The target is a YafO family toxin from a type II toxin-antitoxin system of Pseudomonas. The site is a helical stretch with exposed hydrophobic side chains, bordered by polar residues and neighboring loops.

Target sequence: MIEISPFFDNAFDLSDHTEQSFRDALVLLFQSYIQSHGHKLAGRDAPYHRPPNTVVTDVCLRHVHLSPLQPDKGARLQWKRNRTSDRCLVYARSTCKHHLLIAYMNDGAHSQAQDYDYLKALATIAEKWLHKNNLFADTDPVF

The starting design is an 81-residue minibinder that faces this site with two helices.

Starting sequence: NSSKLSSSQIKKNAIPAKYAKEILEDAQKIIKDFKKEFKENPGKTTKRAKEEVEDLEKRAETVEKLLEEYDKRVKARKAAQ

Structure prediction before any mutation:
Amino acid sequence: MIEISPFFDNAFDLSDHTEQSFRDALVLLFQSYIQSHGHKLAGRDAPYHRPPNTVVTDVCLRHVHLSPLQPDKGARLQWKRNRTSDRCLVYARSTCKHHLLIAYMNDGAHSQAQDYDYLKALATIAEKWLHKNNLFADTDPVF
Amino acid sequence: NSSKLSSSQIKKNAIPAKYAKEILEDAQKIIKDFKKEFKENPGKTTKRAKEEVEDLEKRAETVEKLLEEYDKRVKARKAAQ
């Protein structure tokens, strides 16, 4: 089961038809990624490890890197070698494999990963979702 | 307000639209592959798996309609030149 947090929409101006189609395409990408256990436009997927001993680590808040939109030479090489970029989807996963898509980070994901108050806010969304649904955070590194 | 988009705004929108079209194409292939698997292996196909692919298909149809509307707006703007 895949749910979309209302917070996800904050990354988009949904009065703009193009941003609406892009938002819905990113949701489709995420669902495809989960159901197929991978996607050619999805890269490195990992939990956030910082800040330690906080809600961020307790809920195992995860992010998956997305293929860059307009990569320069360095970004193309980074993607080819590491499957990392400055774009990501932030999500939560339960032990019964329910997923909550929480946020899209566009061209600043590395900088936003150092904004611990922001990560804690996203992790709090995940914590509330887990609690509301009687779910437990999945710490398994694989699908 | 979409009729007043600048050339720069149209160019900026083309990149997300192309990305969304790639996502849609990949999703349509994924759906086709799952449906083939369900037909070939009905004893291994669960109700949950079918429902998940139907949900994926509904999301793909939504994106497809939005991208068709985008293409119509682009064509209408070119025809008005």
């Amino acid at each position: 089961m895949i749910e979309i947090s209302p917070f996800f929409d904050n990354a988009f101006d949904l009065s703009d038809h193009t941003e609406q189609s892009f938002r819905d395409a990113l949701v489709l990408l995420f669902q495809s990624y989960i159901q197929s256990h991978g996607h050619k436009l999805a890269g490195r997927d990992a939990p956030y490890h910082r800040p330690p001993n906080t809600v961020v680590t307790d809920v195992c808040l995860r992010h998956v890197h997305l293929s860059p939109l307009q990569p320069d030479k360095g970004a193309r090489l980074q993607w080819k070698r590491n499957r990392t970029s400055d774009r990501c989807l932030v999500y939560a996963r339960s032990t019964c494999k329910h997923h909550l898509l929480i946020a899209y980070m566009n061209d600043g994901a590395h900088s936003q990963a150092q904004d611990y108050d922001y990560l804690k806010a996203l992790a709090t969304i995940a914590e509330k979702w887990l609690h509301k649904n009687n779910l437990f955070a999945d710490t398994d590194p694989v699908f | 307000n979409s009729s007043k988009l600048s050339s720069s705004q149209i160019k900026k929108n083309a990149i997300p639209a192309k990305y969304a079209k790639e996502i849609l194409e990949d999703a349509q292939k994924i759906i086709k592959d799952f449906k083939k698997e369900f037909k070939e292996n009905p004893g291994k196909t669960t109700k949950r798996a079918k429902e998940e692919v139907e949900d994926l298909e509904k999301r793909a149809e939504t994106v497809e309609k939005l991208l068709e509307e985008y293409d119509k707006r682009v064509k209408a703007r070119k025809a008005a030149q």

All structures here are predicted, and every binding outcome is computed from them rather than measured. Each variant is made from, and compared with, the template, meaning the best design so far. Target residues are always labelled as such, and all others belong to the binder.

## Variant 1

Is D26G/E52D likely to make the binder stickier toward the target?

Result: No, it is predicted to be less sticky. In helix 1, D26 rests against target H39 and forms a salt bridge with target K40, which glycine cannot do. In helix 2, D52 gains a backbone hydrogen bond to target Q35. The binder also shifts, separating I15 from target L69. Neither mutation can be blamed individually, and the template stays.

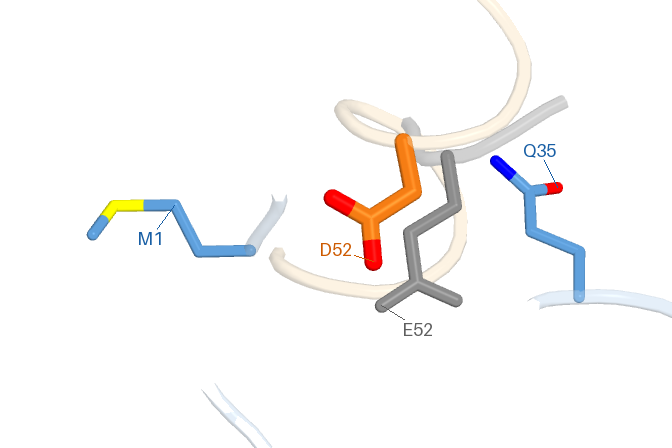
E52D near target M1 and Q35, with the old side chain gray, the new one orange and target residues blue. The close-ups each come from a single predicted structure, whose polar contacts are dashed; some don't hold up in repeat predictions, and the text doesn't count them.

## Variant 2

Evaluate R59L: better binder, worse binder, or equivalent?

Result: A far worse binder is predicted. R59, in helix 2, lies against target V27 and hydrogen-bonds to target Q31. With leucine, no reliable binding arrangement emerges, suggesting that arginine's reach and polar tip matter here.

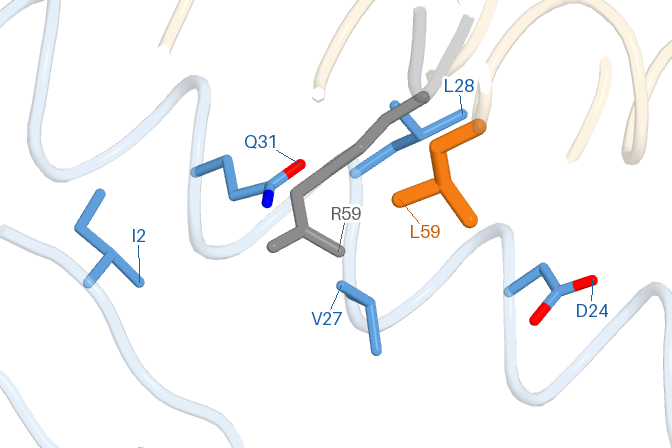
R59L with target D24, V27, L28 and Q31.

## Variant 3

Does I15S/Y19L/L66T strengthen or weaken the complex with the target?

Result: It is predicted to weaken it greatly. In helix 1, I15 covers target L69 and Q70, while Y19 nestles among target F22, L41, L69 and R87. In helix 2, L66 lies along target H17, Q20, S21 and D24. All three replacements are smaller and probably strip away packing, and the binder can no longer be placed with confidence.

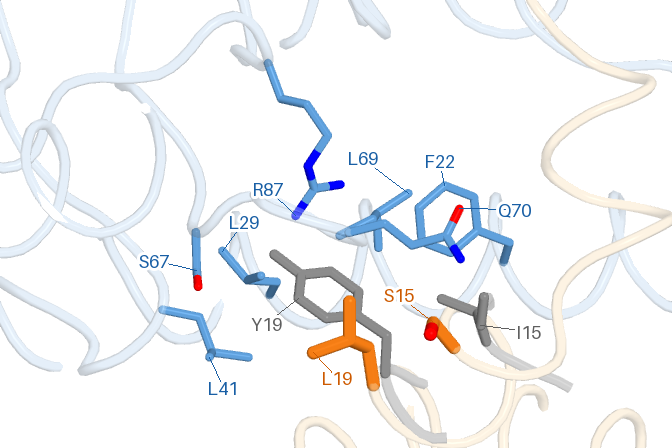
Y19L and I15S with target F22, L41, L69, Q70 and R87.

## Variant 4

Verdict on Y19Q/L56H?

Result: Strongly detrimental in the prediction. Glutamine removes the aromatic ring at position 19, and histidine puts a polar ring where L56 of helix 2 meets target L28, Q31 and Q35. Either could cost hydrophobic contact, but there is no dependable model of this complex to inspect.

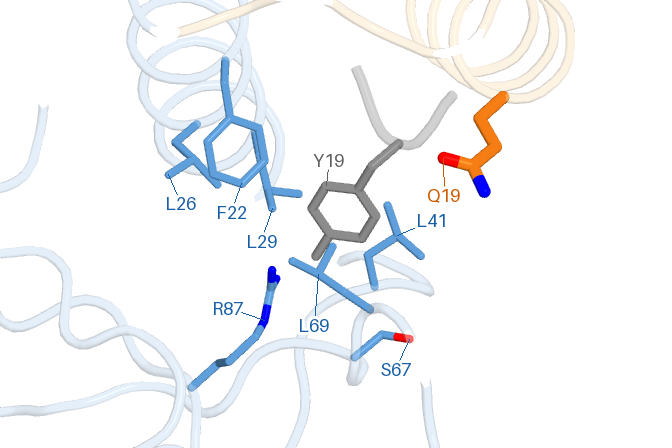
Y19Q, overlaid on the template's pose, with target F22, L41, L69 and R87.

## Variant 5

Is E22W/A60F likely to make the binder stickier?

Result: No, it is predicted to be far less sticky. E22 in helix 1 pairs with target K40, and A60 in helix 2 sits against target L28. Tryptophan removes the charge, and phenylalanine may be too large for alanine's space. Where this variant would sit is uncertain.

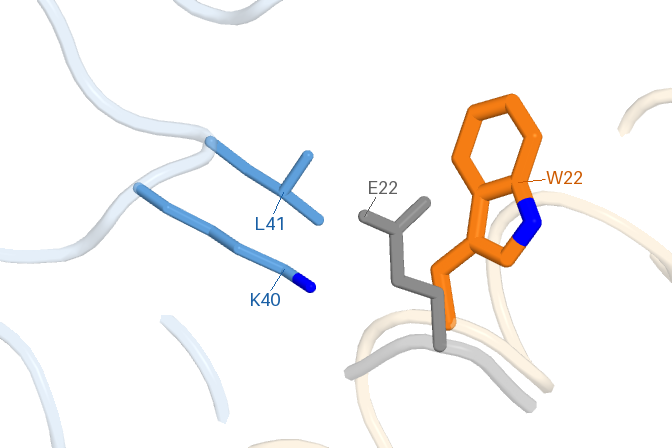
E22W with target K40 and L41.

## Variant 6

Evaluate S6T: better, worse, or equivalent?

Result: A worse binder, as modelled. Neither residue at this loop position keeps contact with the target. Elsewhere, K12 gains salt bridges to target D16 and E19, while L66 and E69 leave target H17. The contacts offer no direct explanation.

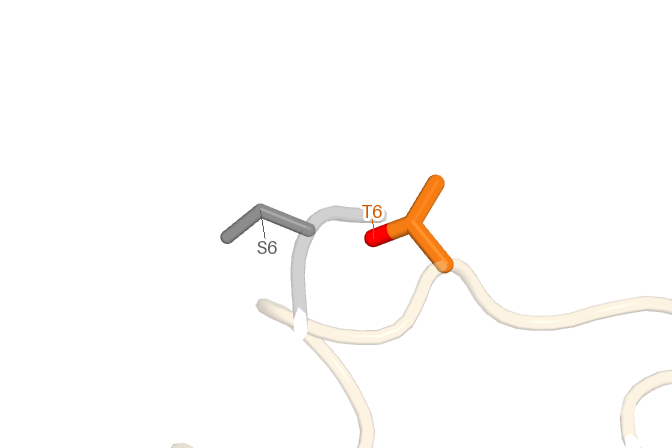
S6T, with the template overlaid on the new pose and no target residue close enough to draw.

## Variant 7

Does D26G/D55S/K65A strengthen or weaken the complex?

Result: It is predicted to strengthen it, and this variant becomes the template. G26 only grazes target H39 and K40. In helix 2, S55 keeps the hydrogen bond D55 makes to target Q31, and position 65 stays out of the interface.

E22 loses its salt bridge to target K40, but Y19 gains a hydrogen bond to the backbone of target S67, and I30 reaches target S36. Helix 1 may be seated better. Since D26G also appears in the weaker-scoring variant 1, the credit belongs to the combination.

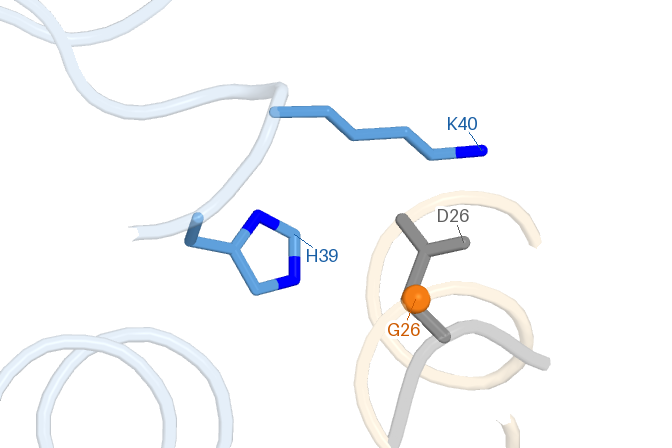
D26G with target H39 and K40.

## Variant 8

Verdict on S7P/A49E?

Result: Predicted to be strongly detrimental. Neither position holds a target contact before or after, yet Y19, I30 and F34 lose packing against target S67, S36 and Q35, respectively. E22 regains its salt bridge. Proline in helix 1 or the new charge in helix 2 may disturb the binder's own structure.

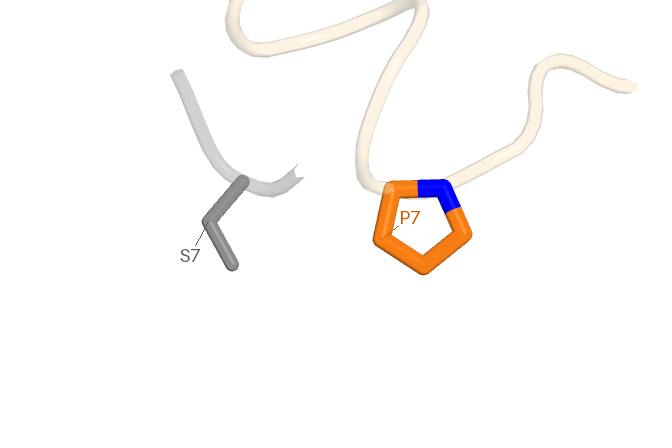
S7P, with the template overlaid on the new pose and no target residue within drawing range.

## Variant 9

Is A20L/A27V/R48L likely to make the binder stickier?

Result: No, it is expected to be much less sticky. In helix 1, A20 skims target A25 and A27 meets target L28, while R48 in helix 2 only brushes target M1. Enlarging the alanines may crowd the interface, though the variant yields no trustworthy pose to confirm this.

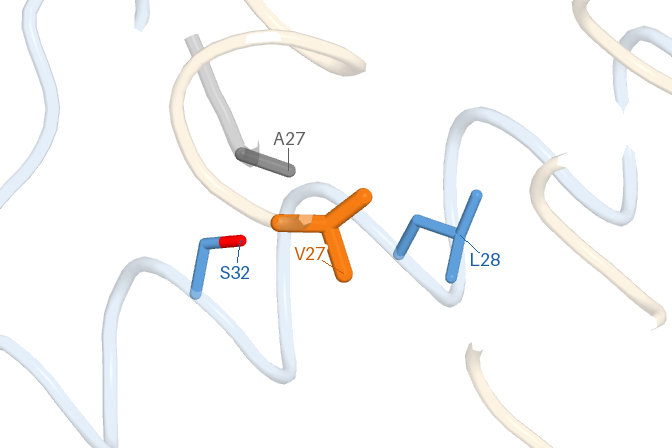
A27V with target L28 and S32.

## Variant 10

Evaluate K12R/E52D: better, worse, or equivalent?

Result: A better binder is predicted, and both mutations join the template. Each preserves its charge. Position 12 in helix 1 has no lasting target contact either way, and position 52 keeps its backbone hydrogen bond to target Q35. I30 gains contact with target H39, but the mutated residues' own contacts do not explain the improvement.

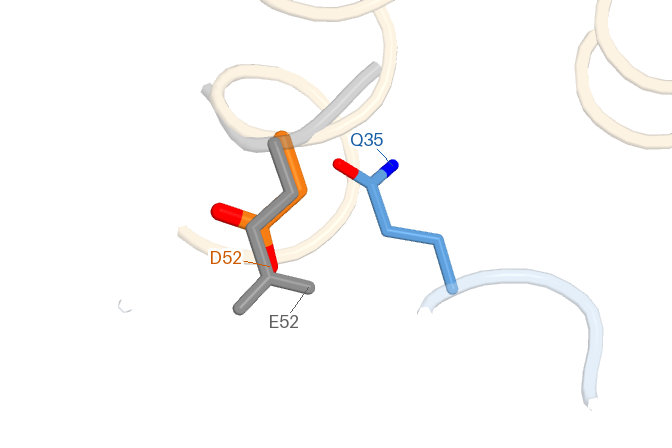
E52D with target Q35.

## Variant 11

Does L66K strengthen or weaken the complex?

Result: It greatly weakens the modelled complex. Lysine gains a salt bridge to target D24 but loses leucine's backbone hydrogen bond to target H17. On the other helix, I23 loses contact with target L26 and its backbone hydrogen bond to target H39. The new charge pair may come at the expense of the overall fit.

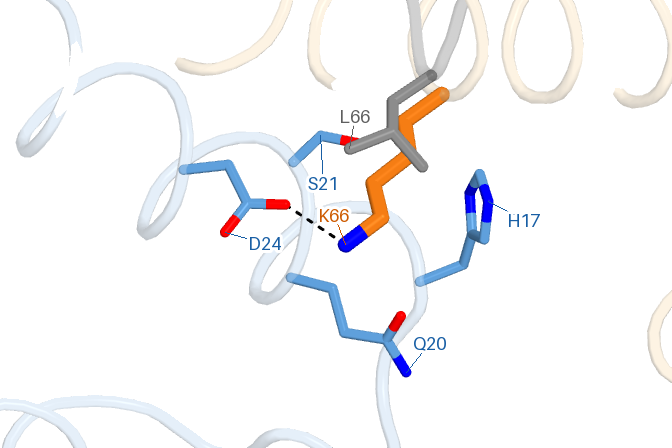
L66K with target H17, Q20, S21 and D24.

## Variant 12

Verdict on P16L?

Result: Predicted to be beneficial, so L16 enters the template. Proline at this helix 1 position touches target F22, whereas leucine spans target F22 and L69. It probably covers this hydrophobic patch more fully, and may also suit the helix better. Nearby, R12 gains a salt bridge to target E19, while N13 loses its hydrogen bond to target T18.

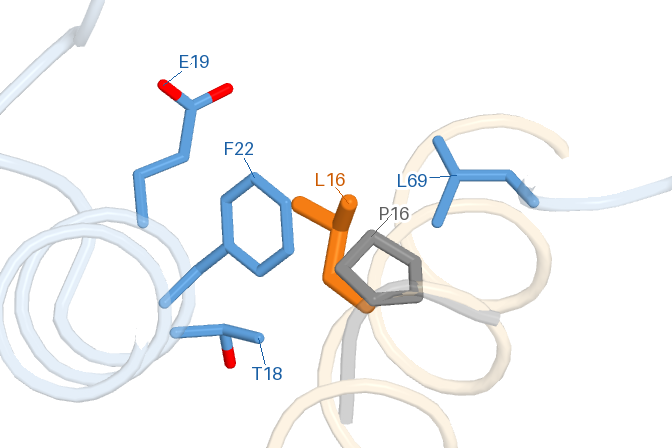
P16L with target T18, E19, F22 and L69.

## Variant 13

Is I23L/D52R/A60V likely to make the binder stickier?

Result: No, it is predicted to be far less sticky. I23 in helix 1 fits against target A25, L26, L28 and L29, and leucine trades target L28 for target L41. R52 loses the backbone hydrogen bond to target Q35, while V60 still touches target L28. S55 also loses its bond to target Q31. Altered shapes may spoil the fit, but no single cause is isolated.

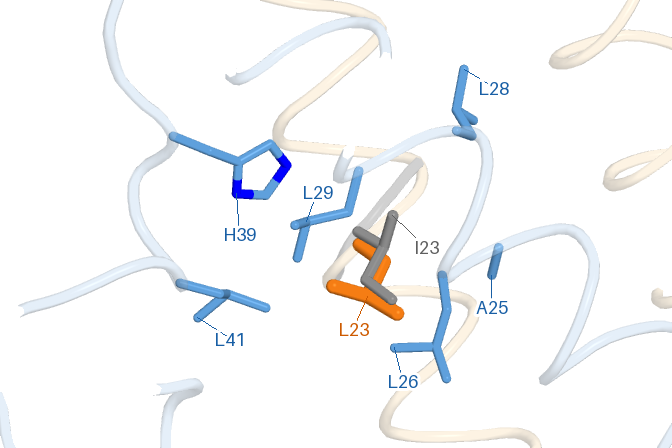
I23L with target A25, L26, L28, L29 and L41.

## Variant 14

Evaluate A17S/L24V: better, worse, or equivalent?

Result: About equivalent in the prediction, so the template stays. Before and after, these helix 1 positions make only glancing contact with target T18 and L28, respectively, which may be why modest changes are tolerated.

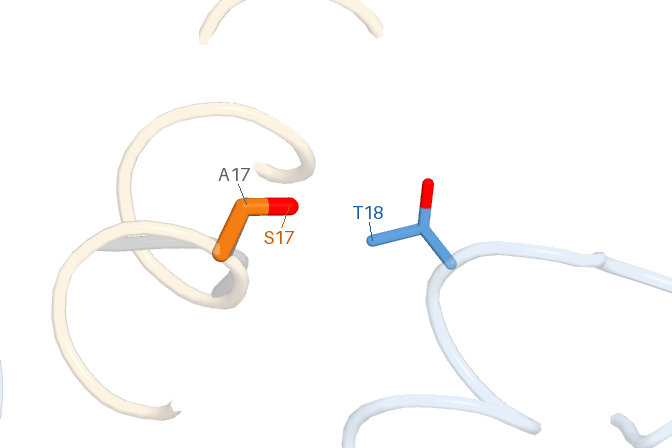
A17S with target T18.

## Variant 15

Does I23Y/F34L/T62Y strengthen or weaken the complex?

Result: It is predicted to weaken it sharply. Y23 hydrogen-bonds to target R87 but gives up target L28 and the backbone bond to target H39. It also contacts target L41 while Y19 loses that contact, hinting that the rings compete. L34 in helix 1 drops phenylalanine's contacts with target Q35 and S36. Closer packing of Y62, in helix 2, against target D24 does not compensate.

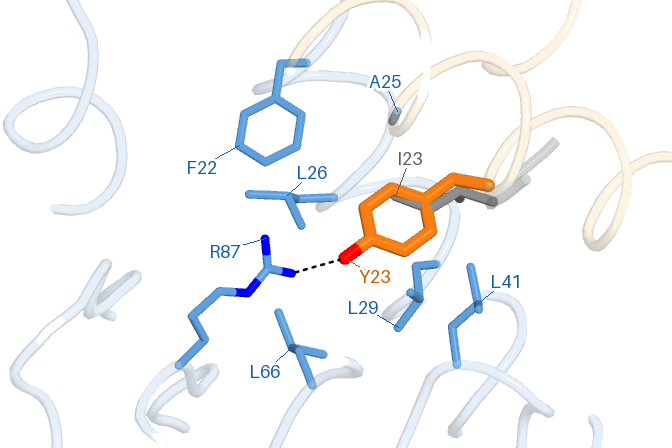
I23Y with target A25, L26, L29, L41 and R87.

## Variant 16

Verdict on I15S/I23N/S55D?

Result: Strongly detrimental, as computed. S15 hydrogen-bonds to target Q70 but leaves target L69. N23 bonds to the backbone of target A25 but leaves target L26 and L28, and D55 loses serine's bond to target Q31. The new hydrogen bonds seem a poor exchange for covering the target's leucines.

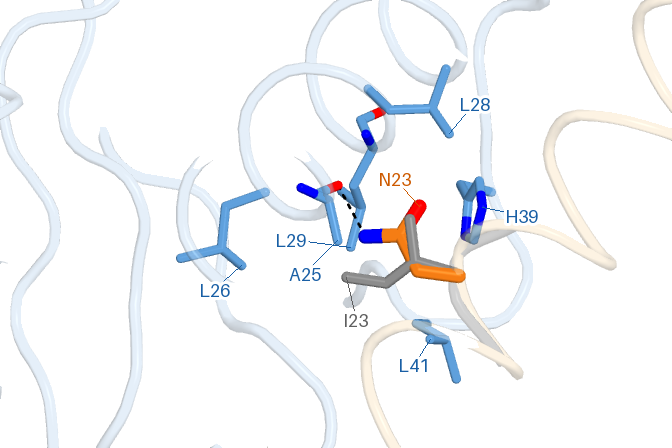
I23N with target A25, L26, L28 and L29.

## Variant 17

Is I23R/R48V/V63W likely to make the binder stickier?

Result: No, it is expected to be far less sticky. No convincing pose emerges. Position 48 has no regular target contact in the template, so the likelier causes are a charge in the hydrophobic seat of I23, or a bulky ring where V63 of helix 2 meets target D24, A25 and L28.

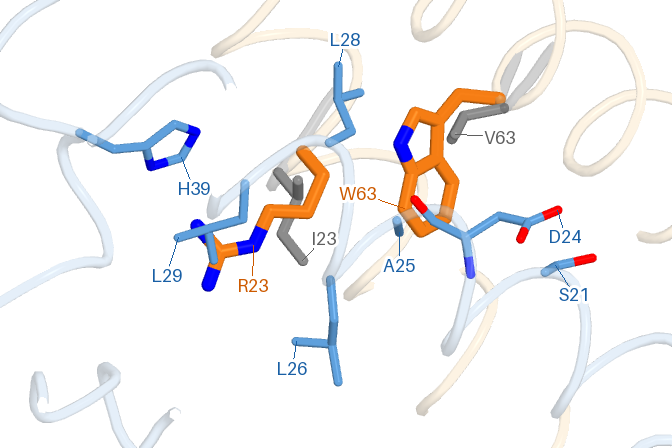
I23R and V63W, overlaid on the template's pose, with target D24, A25, L26, L28 and L29.

## Variant 18

Evaluate N13Q/R48V/D52S: better, worse, or equivalent?

Result: Predicted to be roughly equivalent, and not carried forward. Q13 in helix 1 stays against target T18 and adds a hydrogen bond to target D16. Position 48 remains off the interface. S52 keeps the bond to target Q35, plausibly because a backbone bond does not require an acidic side chain.

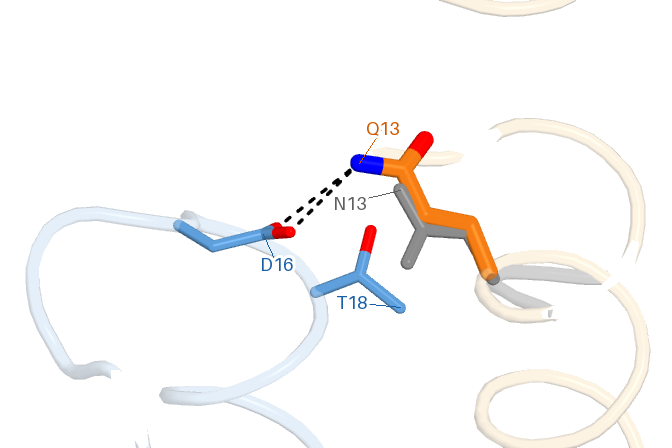
N13Q with target D16 and T18.

## Variant 19

Does F34H strengthen or weaken the complex?

Result: It is predicted to do neither, and the template stays. Phenylalanine's packing against target Q35 and S36 gives way to a hydrogen bond from histidine to target S36. At this polar edge, one interaction may roughly replace the other.

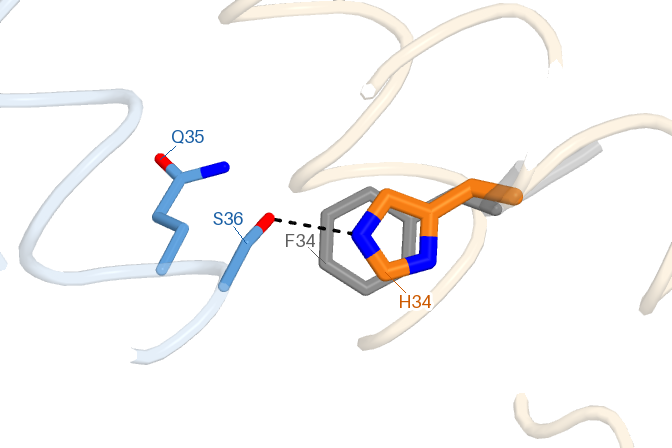
F34H with target Q35 and S36.

## The best design

The best design is variant 12, which carries K12R/P16L/D26G/E52D/D55S/K65A. It is predicted to bind far better than the starting design, with a confidently modelled interface.

Final sequence: NSSKLSSSQIKRNAILAKYAKEILEGAQKIIKDFKKEFKENPGKTTKRAKEDVESLEKRAETVEALLEEYDKRVKARKAAQ

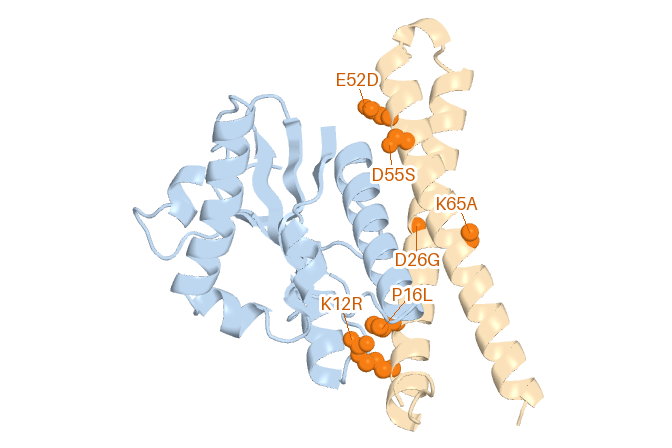
The final complex, with the target pale blue, the binder pale orange and side chains that differ from the start as orange spheres.

## What this target wants

The predictions favor a closely fitted hydrophobic center. On helix 1, I23 covers target A25, L26, L28 and L29, while I15, L16 and Y19 together cover target F22, L41 and L69. Tyrosine also supplies hydrogen bonds to target S67 and R87. Leucine at 16 is the only improvement isolated to one mutation. On helix 2, small A60 and compact V63 meet target L28, and single mutations support arginine over leucine at 59 and leucine over lysine at 66.

The polar edge appears more forgiving. Position 34 accepts phenylalanine or histidine beside target S36, and position 52 bonds to target Q35 as aspartate or serine. S55, bonded to target Q31, is favored together with G26 and A65.

The predictions argue against replacing I23, shrinking I15 or Y19, and enlarging A20, A27, A60 or V63, although this evidence comes from combined mutations. Even changes away from the interface can be costly. Above all, the predictions favor preserving the central packing over adding a salt bridge or hydrogen bond at its expense.